Reading a nanobody interface on a Puccinia striiformis HPt protein

The target is an HPt domain-containing protein from the stripe rust fungus Puccinia striiformis, possibly a single domain of it. The site combines two helical stretches, a short adjoining loop and a loop near the N-terminus.

Target sequence: MSLWKVSKRQTESDHNPLSFVALQVLDTVVLTGLVQKFGESRLEEFIEGYRTRSINTIRAMEELLGDLERLAAEAKYLRGWAARLGATRVHALCTQIMVQSRSNPLNHEQDQIGAKVMLLYRQNARANQLLQQVLASRRGQ

Starting binder, a nanobody: QLQLVESGGGLVQAGGSMRLSCAASRNLGYGTIGWHRQAPGKQRELVAKIQLWNADMADSVKGRFTISRDNTKNTVYLQMNSLKVEDTAVYYCAAKKLSDGEEYWGQGTQVTVSS

Structure prediction before any mutation:
């Protein structure tokens, strides 16, 4: 039930021009390192911190169309958190957004930045889903 | 609190043209913004939507209507050409946020096409 659907053919234009799918969504070796360094009890704190900060950051980015300086700053912030939690696709997308936003992009390049912001939303949701599964798995052991 | 205000509606003769405007209170961003319409006794239907610079038009208006946006003014436009009596409806501007799918709706503006 979608008031926003006009044509089935339009969904095919959503093809991602960038090949980030070769990356893991989540690098669990990074999470193992966090547990080794900070202990099991801190893992939940880091995962929930990432969830809250990443969601808020992407909401802020959503309204920054044309504000490339602020967009790059938000992407840099999320990239740091993504590296800490092993969210490799989020990290890669944030890096691409930062680099492109700082390169004085042409209008069509700004369209490509926008597409990456849209992909970032989806890939961050998937990263958070897997992080919650990691927590659930460890609690059930 | 995104607020959307439509303007530009009114009475027009068949074959004529009209431009609707939707002014947003904040940056329209990477979400989807569009125009819906509802004729008396009918369900509300999507007429056109735009996300970034990608426009998507309903089959019933392709070739006659054009949607565009001006991000410096936080405004979306619906240019309606070759109007037909069956285009008579209340036209609503709407936005759907990318991050959570929240929808924001304007008050609607009446478009009446006389033969």
């Amino acid at each position: 039930m979608s008031l926003w659907k006009v044509s089935k053919r339009q969904t095919e234009s959503d093809h991602n021009p960038l090949s980030f799918v070769a990356l893991q969504v989540l690098d669990t070796v990074v999470l193992t390192g966090l547990v080794q360094k900070f202990g099991e009890s801190r893992l939940e704190e880091f995962i929930e911190g990432y969830r809250t900060r990443s969601i808020n950051t992407i909401r802020a980015m959503e309204e920054l169309l044309g504000d490339l300086e602020r967009l790059a700053a938000e992407a840099k912030y999320l990239r740091g958190w993504a590296a800490r939690l092993g969210a490799t696709r989020v990290h890669a997308l944030c890096t691409q957004i930062m680099v492109q936003s700082r390169s004085n992009p042409l209008n069509h390049e700004q369209d490509q930045i926008g597409a990456k912001v849209m992909l970032l939303y989806r890939q961050n949701a998937r990263a958070n889903q897997l992080l919650q599964q990691v927590l659930a798995s460890r609690r059930g052991q | 609190q995104l607020q959307l205000v439509e303007s530009g509606g009114g009475l027009v003769q068949a074959g004529g043209s009209m431009r609707l405007s939707c002014a947003a209170s904040r940056n329209l961003g990477y979400g989807t913004i569009g125009w819906h319409r509802q004729a008396p006794g009918k369900q509300r239907e999507l007429v056109a939507k735009i996300q970034l610079w990608n426009a998507d038009m309903a089959d019933s208006v392709k070739g006659r209507f054009t949607i565009s946006r001006d991000n410096t003014k936080n405004t979306v436009y619906l240019q309606m050409n070759s109007l037909k009596v069956e285009d008579t409806a209340v036209y609503y501007c709407a936005a759907k946020k990318l991050s959570d799918g929240e929808e924001y709706w304007g008050q609607g503006t009446q478009v009446t096409v006389s033969s």

Structures and outcomes here are computed, so predictions rather than measurements settle each comparison. Numbering runs sequentially along each chain and follows no antibody scheme. Every candidate mutates the binder, starting from the best design so far.

Q: What does L to T at position 98, in CDR3, do?

A: The candidate comes out behind the starting design in the prediction. L98 rests against target E62, M118 and Y121, and its backbone hydrogen-bonds to E62. The threonine variant cannot be placed reliably, so a loss of hydrophobic packing is only an inference.

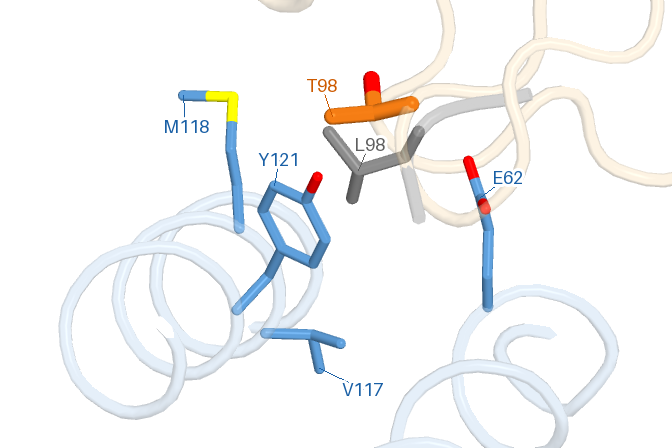
L to T at position 98, with the old side chain gray, the new one orange, and target E62, V117, M118 and Y121 blue. Each close-up shows one of several predicted models, with close polar atoms joined by dashes; only those that persist from model to model count as bonds in the text.

Q: How does A to K at position 95, also in CDR3, fare?

A: Predicted affinity increases, and the mutation is kept. Alanine only grazes target W4, and lysine grazes W4 and E63. A positive charge near that glutamate may help, but binder R26 and N27 lose bonds to E63, so the contacts do not clearly explain the gain.

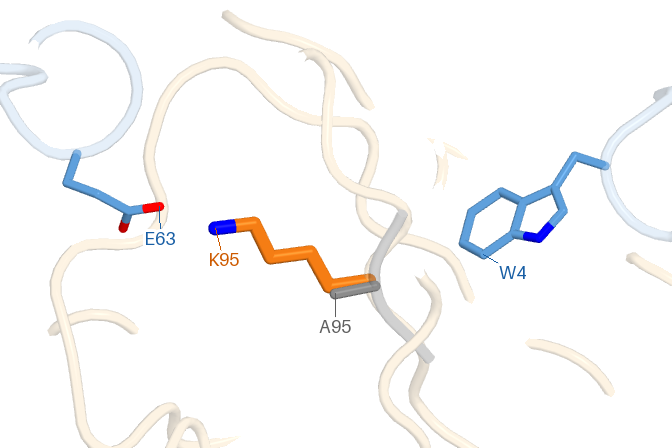
A to K at position 95, beside target W4 and E63.

Q: What about I to L at position 33, in CDR1, with W to S at position 53, in CDR2?

A: The pair is more likely to bind, by the model, and both mutations carry forward. Position 33 goes from brushing target W4 to no stable contact. W53 leans on target D111, whereas serine hydrogen-bonds to it. A small hydroxyl plausibly suits that carboxylate, though neither mutation is tested alone.

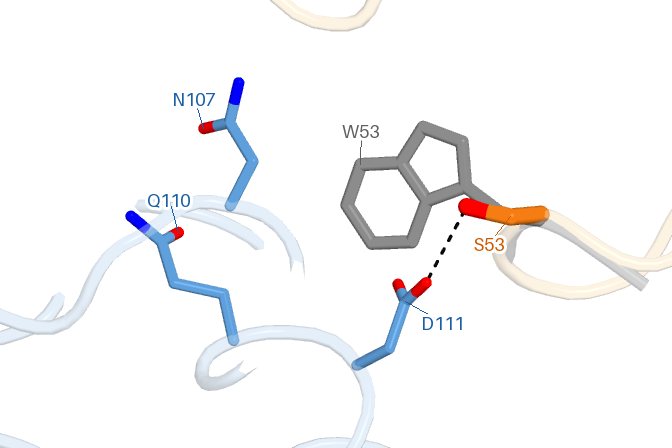
W to S at position 53, near target N107, Q110 and D111.

Q: What happens with L to F at position 98?

A: This candidate comes out far ahead in the prediction and becomes the best design so far. Leucine here contacts target E62 and M118. Phenylalanine keeps both, along with the backbone hydrogen bond, and also reaches V117 and Y121, probably filling this hydrophobic patch more fully. Elsewhere, binder D100 gains a salt bridge to target R59, while binder N27 stops pressing on target E63.

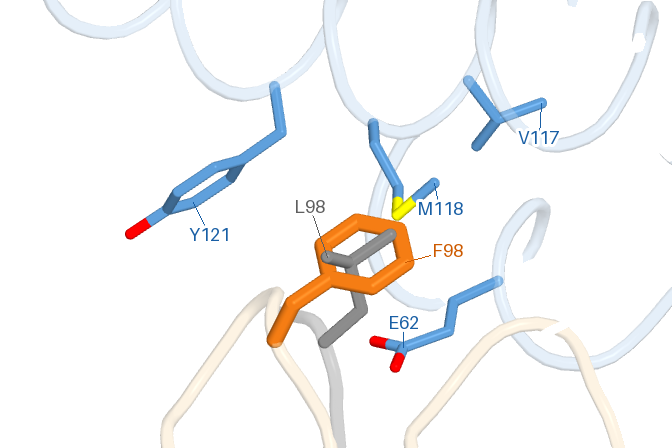
L to F at position 98 among target E62, V117, M118 and Y121, with the old binder overlaid on the new pose.

Q: How do G to K at position 29, in CDR1, and A to Y at position 58, in CDR2, fare together?

A: Predicted affinity decreases sharply. G29 only skims target E62, E63 and L65, while lysine forms a salt bridge with target D111. Binder N27 and Y30 lose their hydrogen bonds to the target backbone at L65 and E62, and Y30 bonds to target Q110 instead, suggesting a displaced CDR1. Position 58 hardly touches target V6 either way.

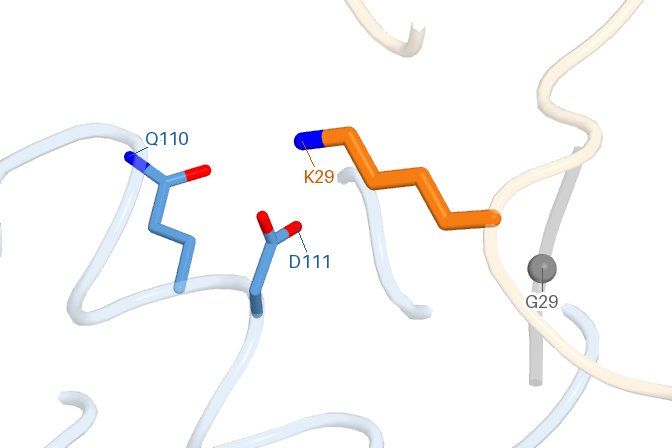
G to K at position 29, overlaid in the new pose near target Q110 and D111.

Q: What does G to Q at position 29 do by itself?

A: By the model, it is far less likely to bind. Glutamine makes only glancing contact with target L65 and Q110, and the same two CDR1 hydrogen bonds disappear. Since glutamine is neutral, the loop may depend on glycine's small size or backbone freedom.

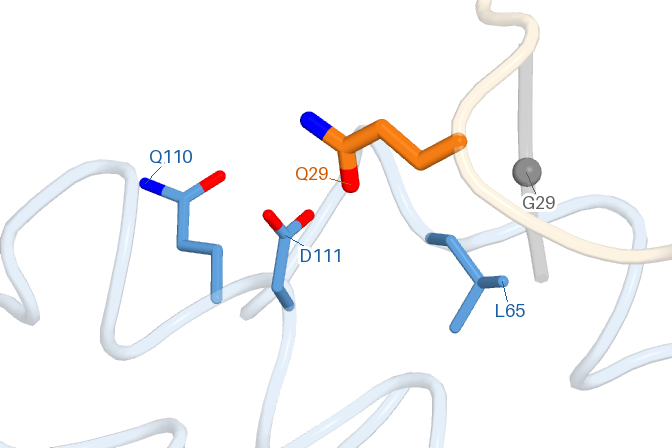
G to Q at position 29, overlaid in the new pose near target L65, Q110 and D111.

Q: What follows from K to V at position 96 with K to R at position 97, both in CDR3?

A: The prediction is about level, and neither is kept. Valine lies against target W4 as lysine does, and arginine preserves the contact with target E62 and the salt bridge to E63, though it approaches the like-charged target R59. The main roles seem conserved.

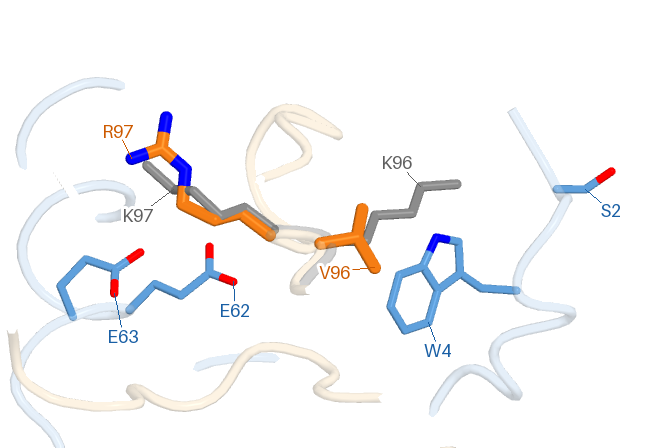
K to V at position 96 and K to R at position 97, with target S2, W4, E62 and E63.

Q: What about G to F at position 31 with G to L at position 34, both in CDR1?

A: The candidate falls far behind in the prediction. Phenylalanine turns a faint touch on target E62 into packing against E62 and E63, while position 34 loses its marginal contact with target W4. Binder T32 and H36 also lose their packing on W4, and binder Y30 leaves target V117. Added bulk probably disturbs these neighbours, but either mutation could be responsible.

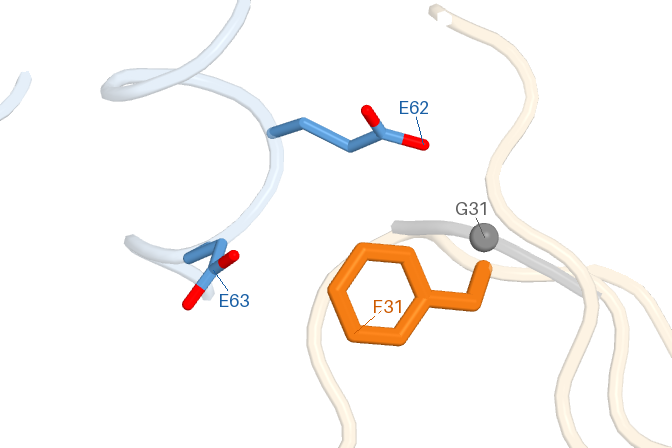
G to F at position 31, beside target E62 and E63.

Q: How does Y to I at position 30, in CDR1, fare?

A: Predicted affinity drops steeply. Tyrosine nestles among target E62, L64, L65, G114 and V117. Isoleucine adds target M118 and Y121 but loses L64 and the backbone-to-backbone hydrogen bond with E62. Binder S53, N71 and K97 lose contacts too, so the aromatic ring may seat the surrounding interface.

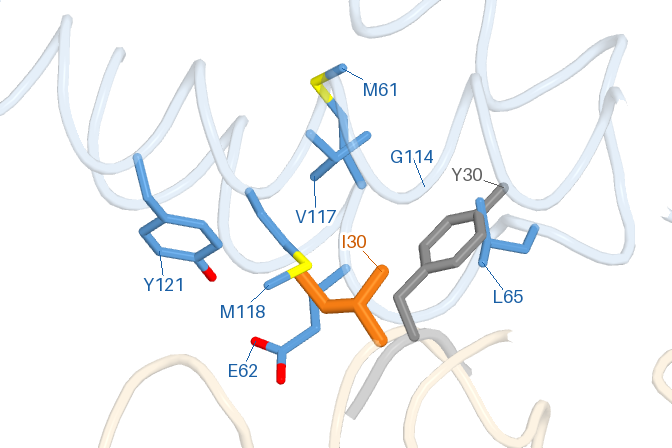
Y to I at position 30, among target E62, L65, G114, V117, M118 and Y121.

Q: What does L to P at position 52, in CDR2, do?

A: The model makes this candidate less likely to bind. Leucine spans target D111, G114 and M118, whereas proline reaches only D111. Binder Q51 loses target M118, and binder S53 loses a hydrogen bond to D111, perhaps because proline's rigid ring reshapes the loop.

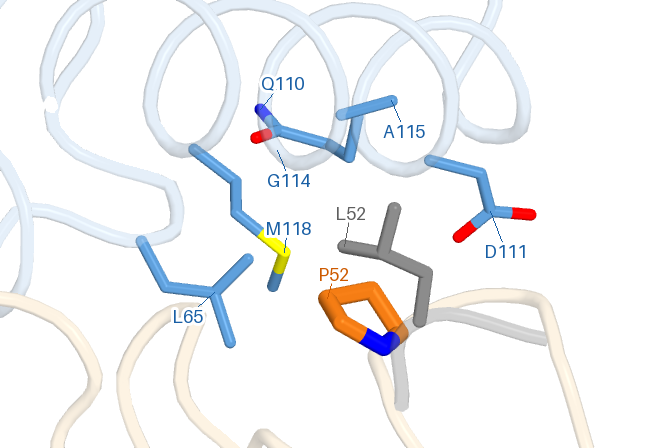
L to P at position 52, with target residues including D111, G114 and M118.

Q: What happens with L to Y at position 33 plus K to R at position 97?

A: Predicted affinity is essentially unchanged, so the best design so far stands. Either residue at 33 just brushes target W4. Arginine retains the salt bridge to target E63 and adds a hydrogen bond to the backbone of target R59, with no evident net benefit.

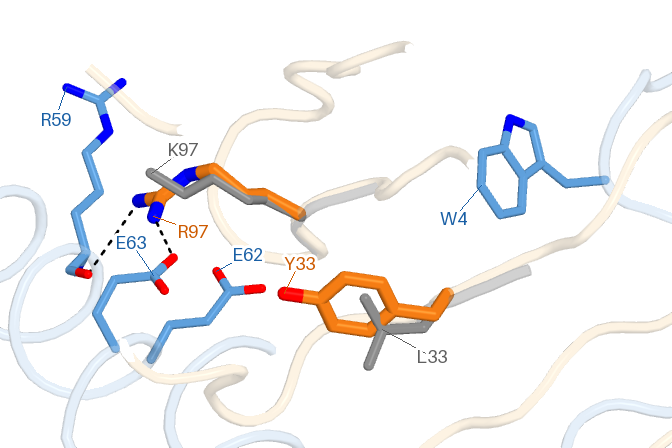
L to Y at position 33 and K to R at position 97, with target W4, R59, E62 and E63.

Q: How does G to K at position 29 fare alone?

A: It comes out far behind in the prediction. Lysine lies against target L65 and again pairs with D111, but binder N27 and Y30 lose their hydrogen bonds to the target backbone. The penalty therefore does not require the mutation at 58.

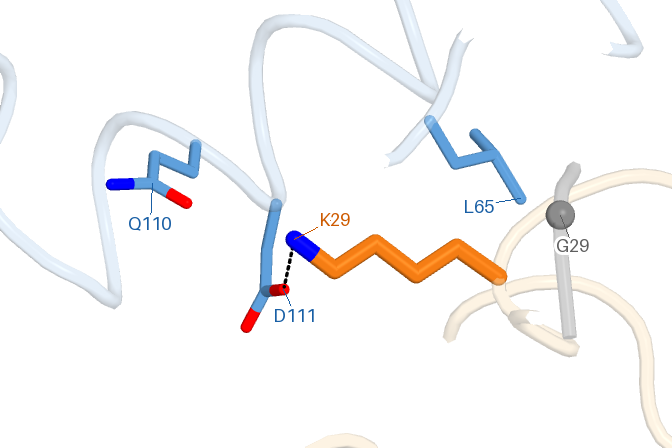
G to K at position 29, overlaid in the new pose near target L65, Q110 and D111.

Q: What does G to R at position 29 do?

A: Binding becomes much less likely, by the model. Unlike glycine, arginine reaches target Q110 and forms a salt bridge with D111, yet the same two hydrogen bonds vanish. Every replacement tried here shares that loss, suggesting that loop geometry outweighs an extra charge pair.

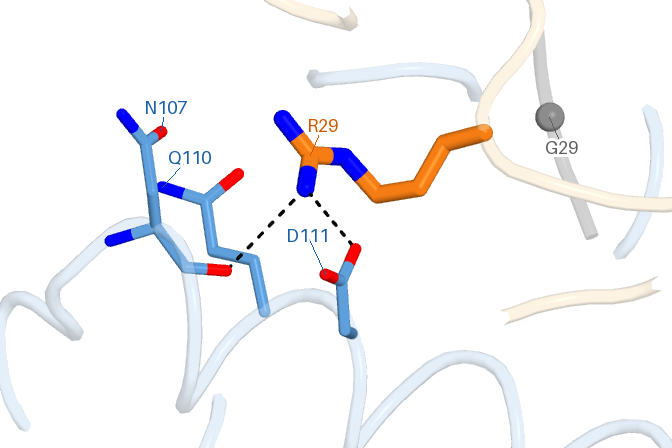
G to R at position 29, overlaid in the new pose near target N107, Q110 and D111.

Q: What about S to R at position 53 with K to A at position 95?

A: Predicted affinity decreases greatly. Arginine trades serine's hydrogen bonds to target D111 for packing and a salt bridge. In the best design so far, K95 forms a salt bridge with target E63, which alanine gives up, although binder R26 regains its own. Either mutation, or both, may account for the drop.

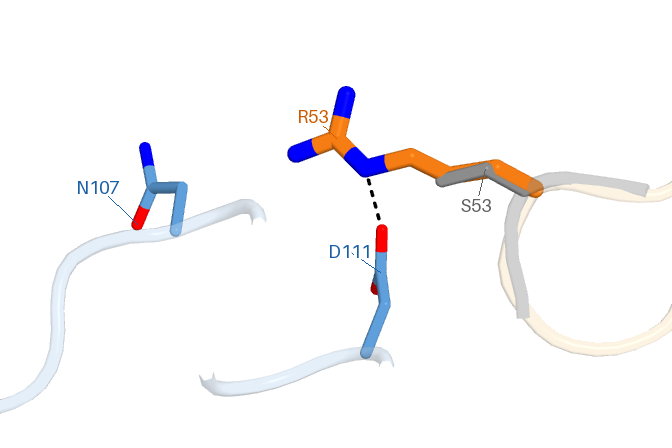
S to R at position 53, near target N107 and D111.

Q: How does M to Y at position 57, in CDR2, fare?

A: It comes out about even in the prediction and is not kept. Methionine scarcely reaches target V6 and tyrosine makes no lasting contact, as expected of a peripheral position.

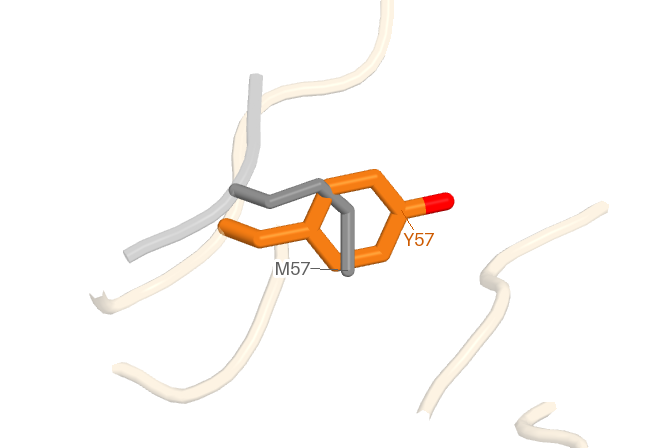
M to Y at position 57, with no target residue close enough to draw.

The best design overall carries I to L at position 33, W to S at position 53, A to K at position 95 and L to F at position 98. It comes out far ahead of the start in the prediction, with a confidently modelled interface.

Its sequence: QLQLVESGGGLVQAGGSMRLSCAASRNLGYGTLGWHRQAPGKQRELVAKIQLSNADMADSVKGRFTISRDNTKNTVYLQMNSLKVEDTAVYYCAKKKFSDGEEYWGQGTQVTVSS

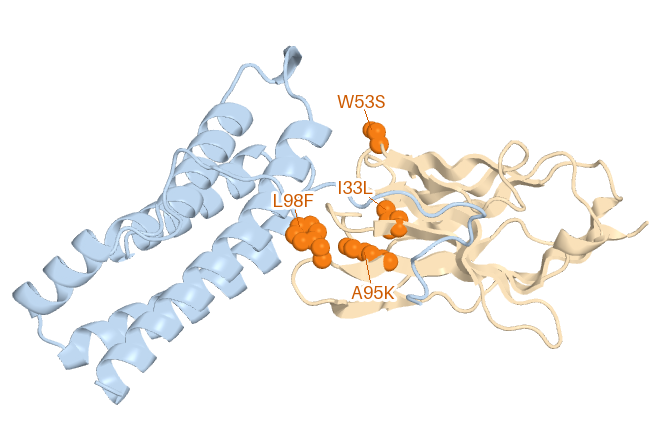
The whole final complex, with the target pale blue, the binder pale orange and the mutated side chains as orange spheres.

The predictions favor two aromatic anchors on the binder: F98 against target V117, M118 and Y121, and Y30 between target L65 and V117, each with a backbone hydrogen bond to target E62. They also favor leucine at 52 and positive side chains at 95 and 97 facing target E63. Serine at 53 appears to suit target D111, though it is never tested alone. Binder D100 pairs with target R59, while binder T32, H36, L46 and parts of CDR3 surround target W4.

The predictions disfavor replacing glycine at 29, even for a new salt bridge, and enlarging 31 and 34 together. They also count against isoleucine at 30, proline at 52 and threonine at 98.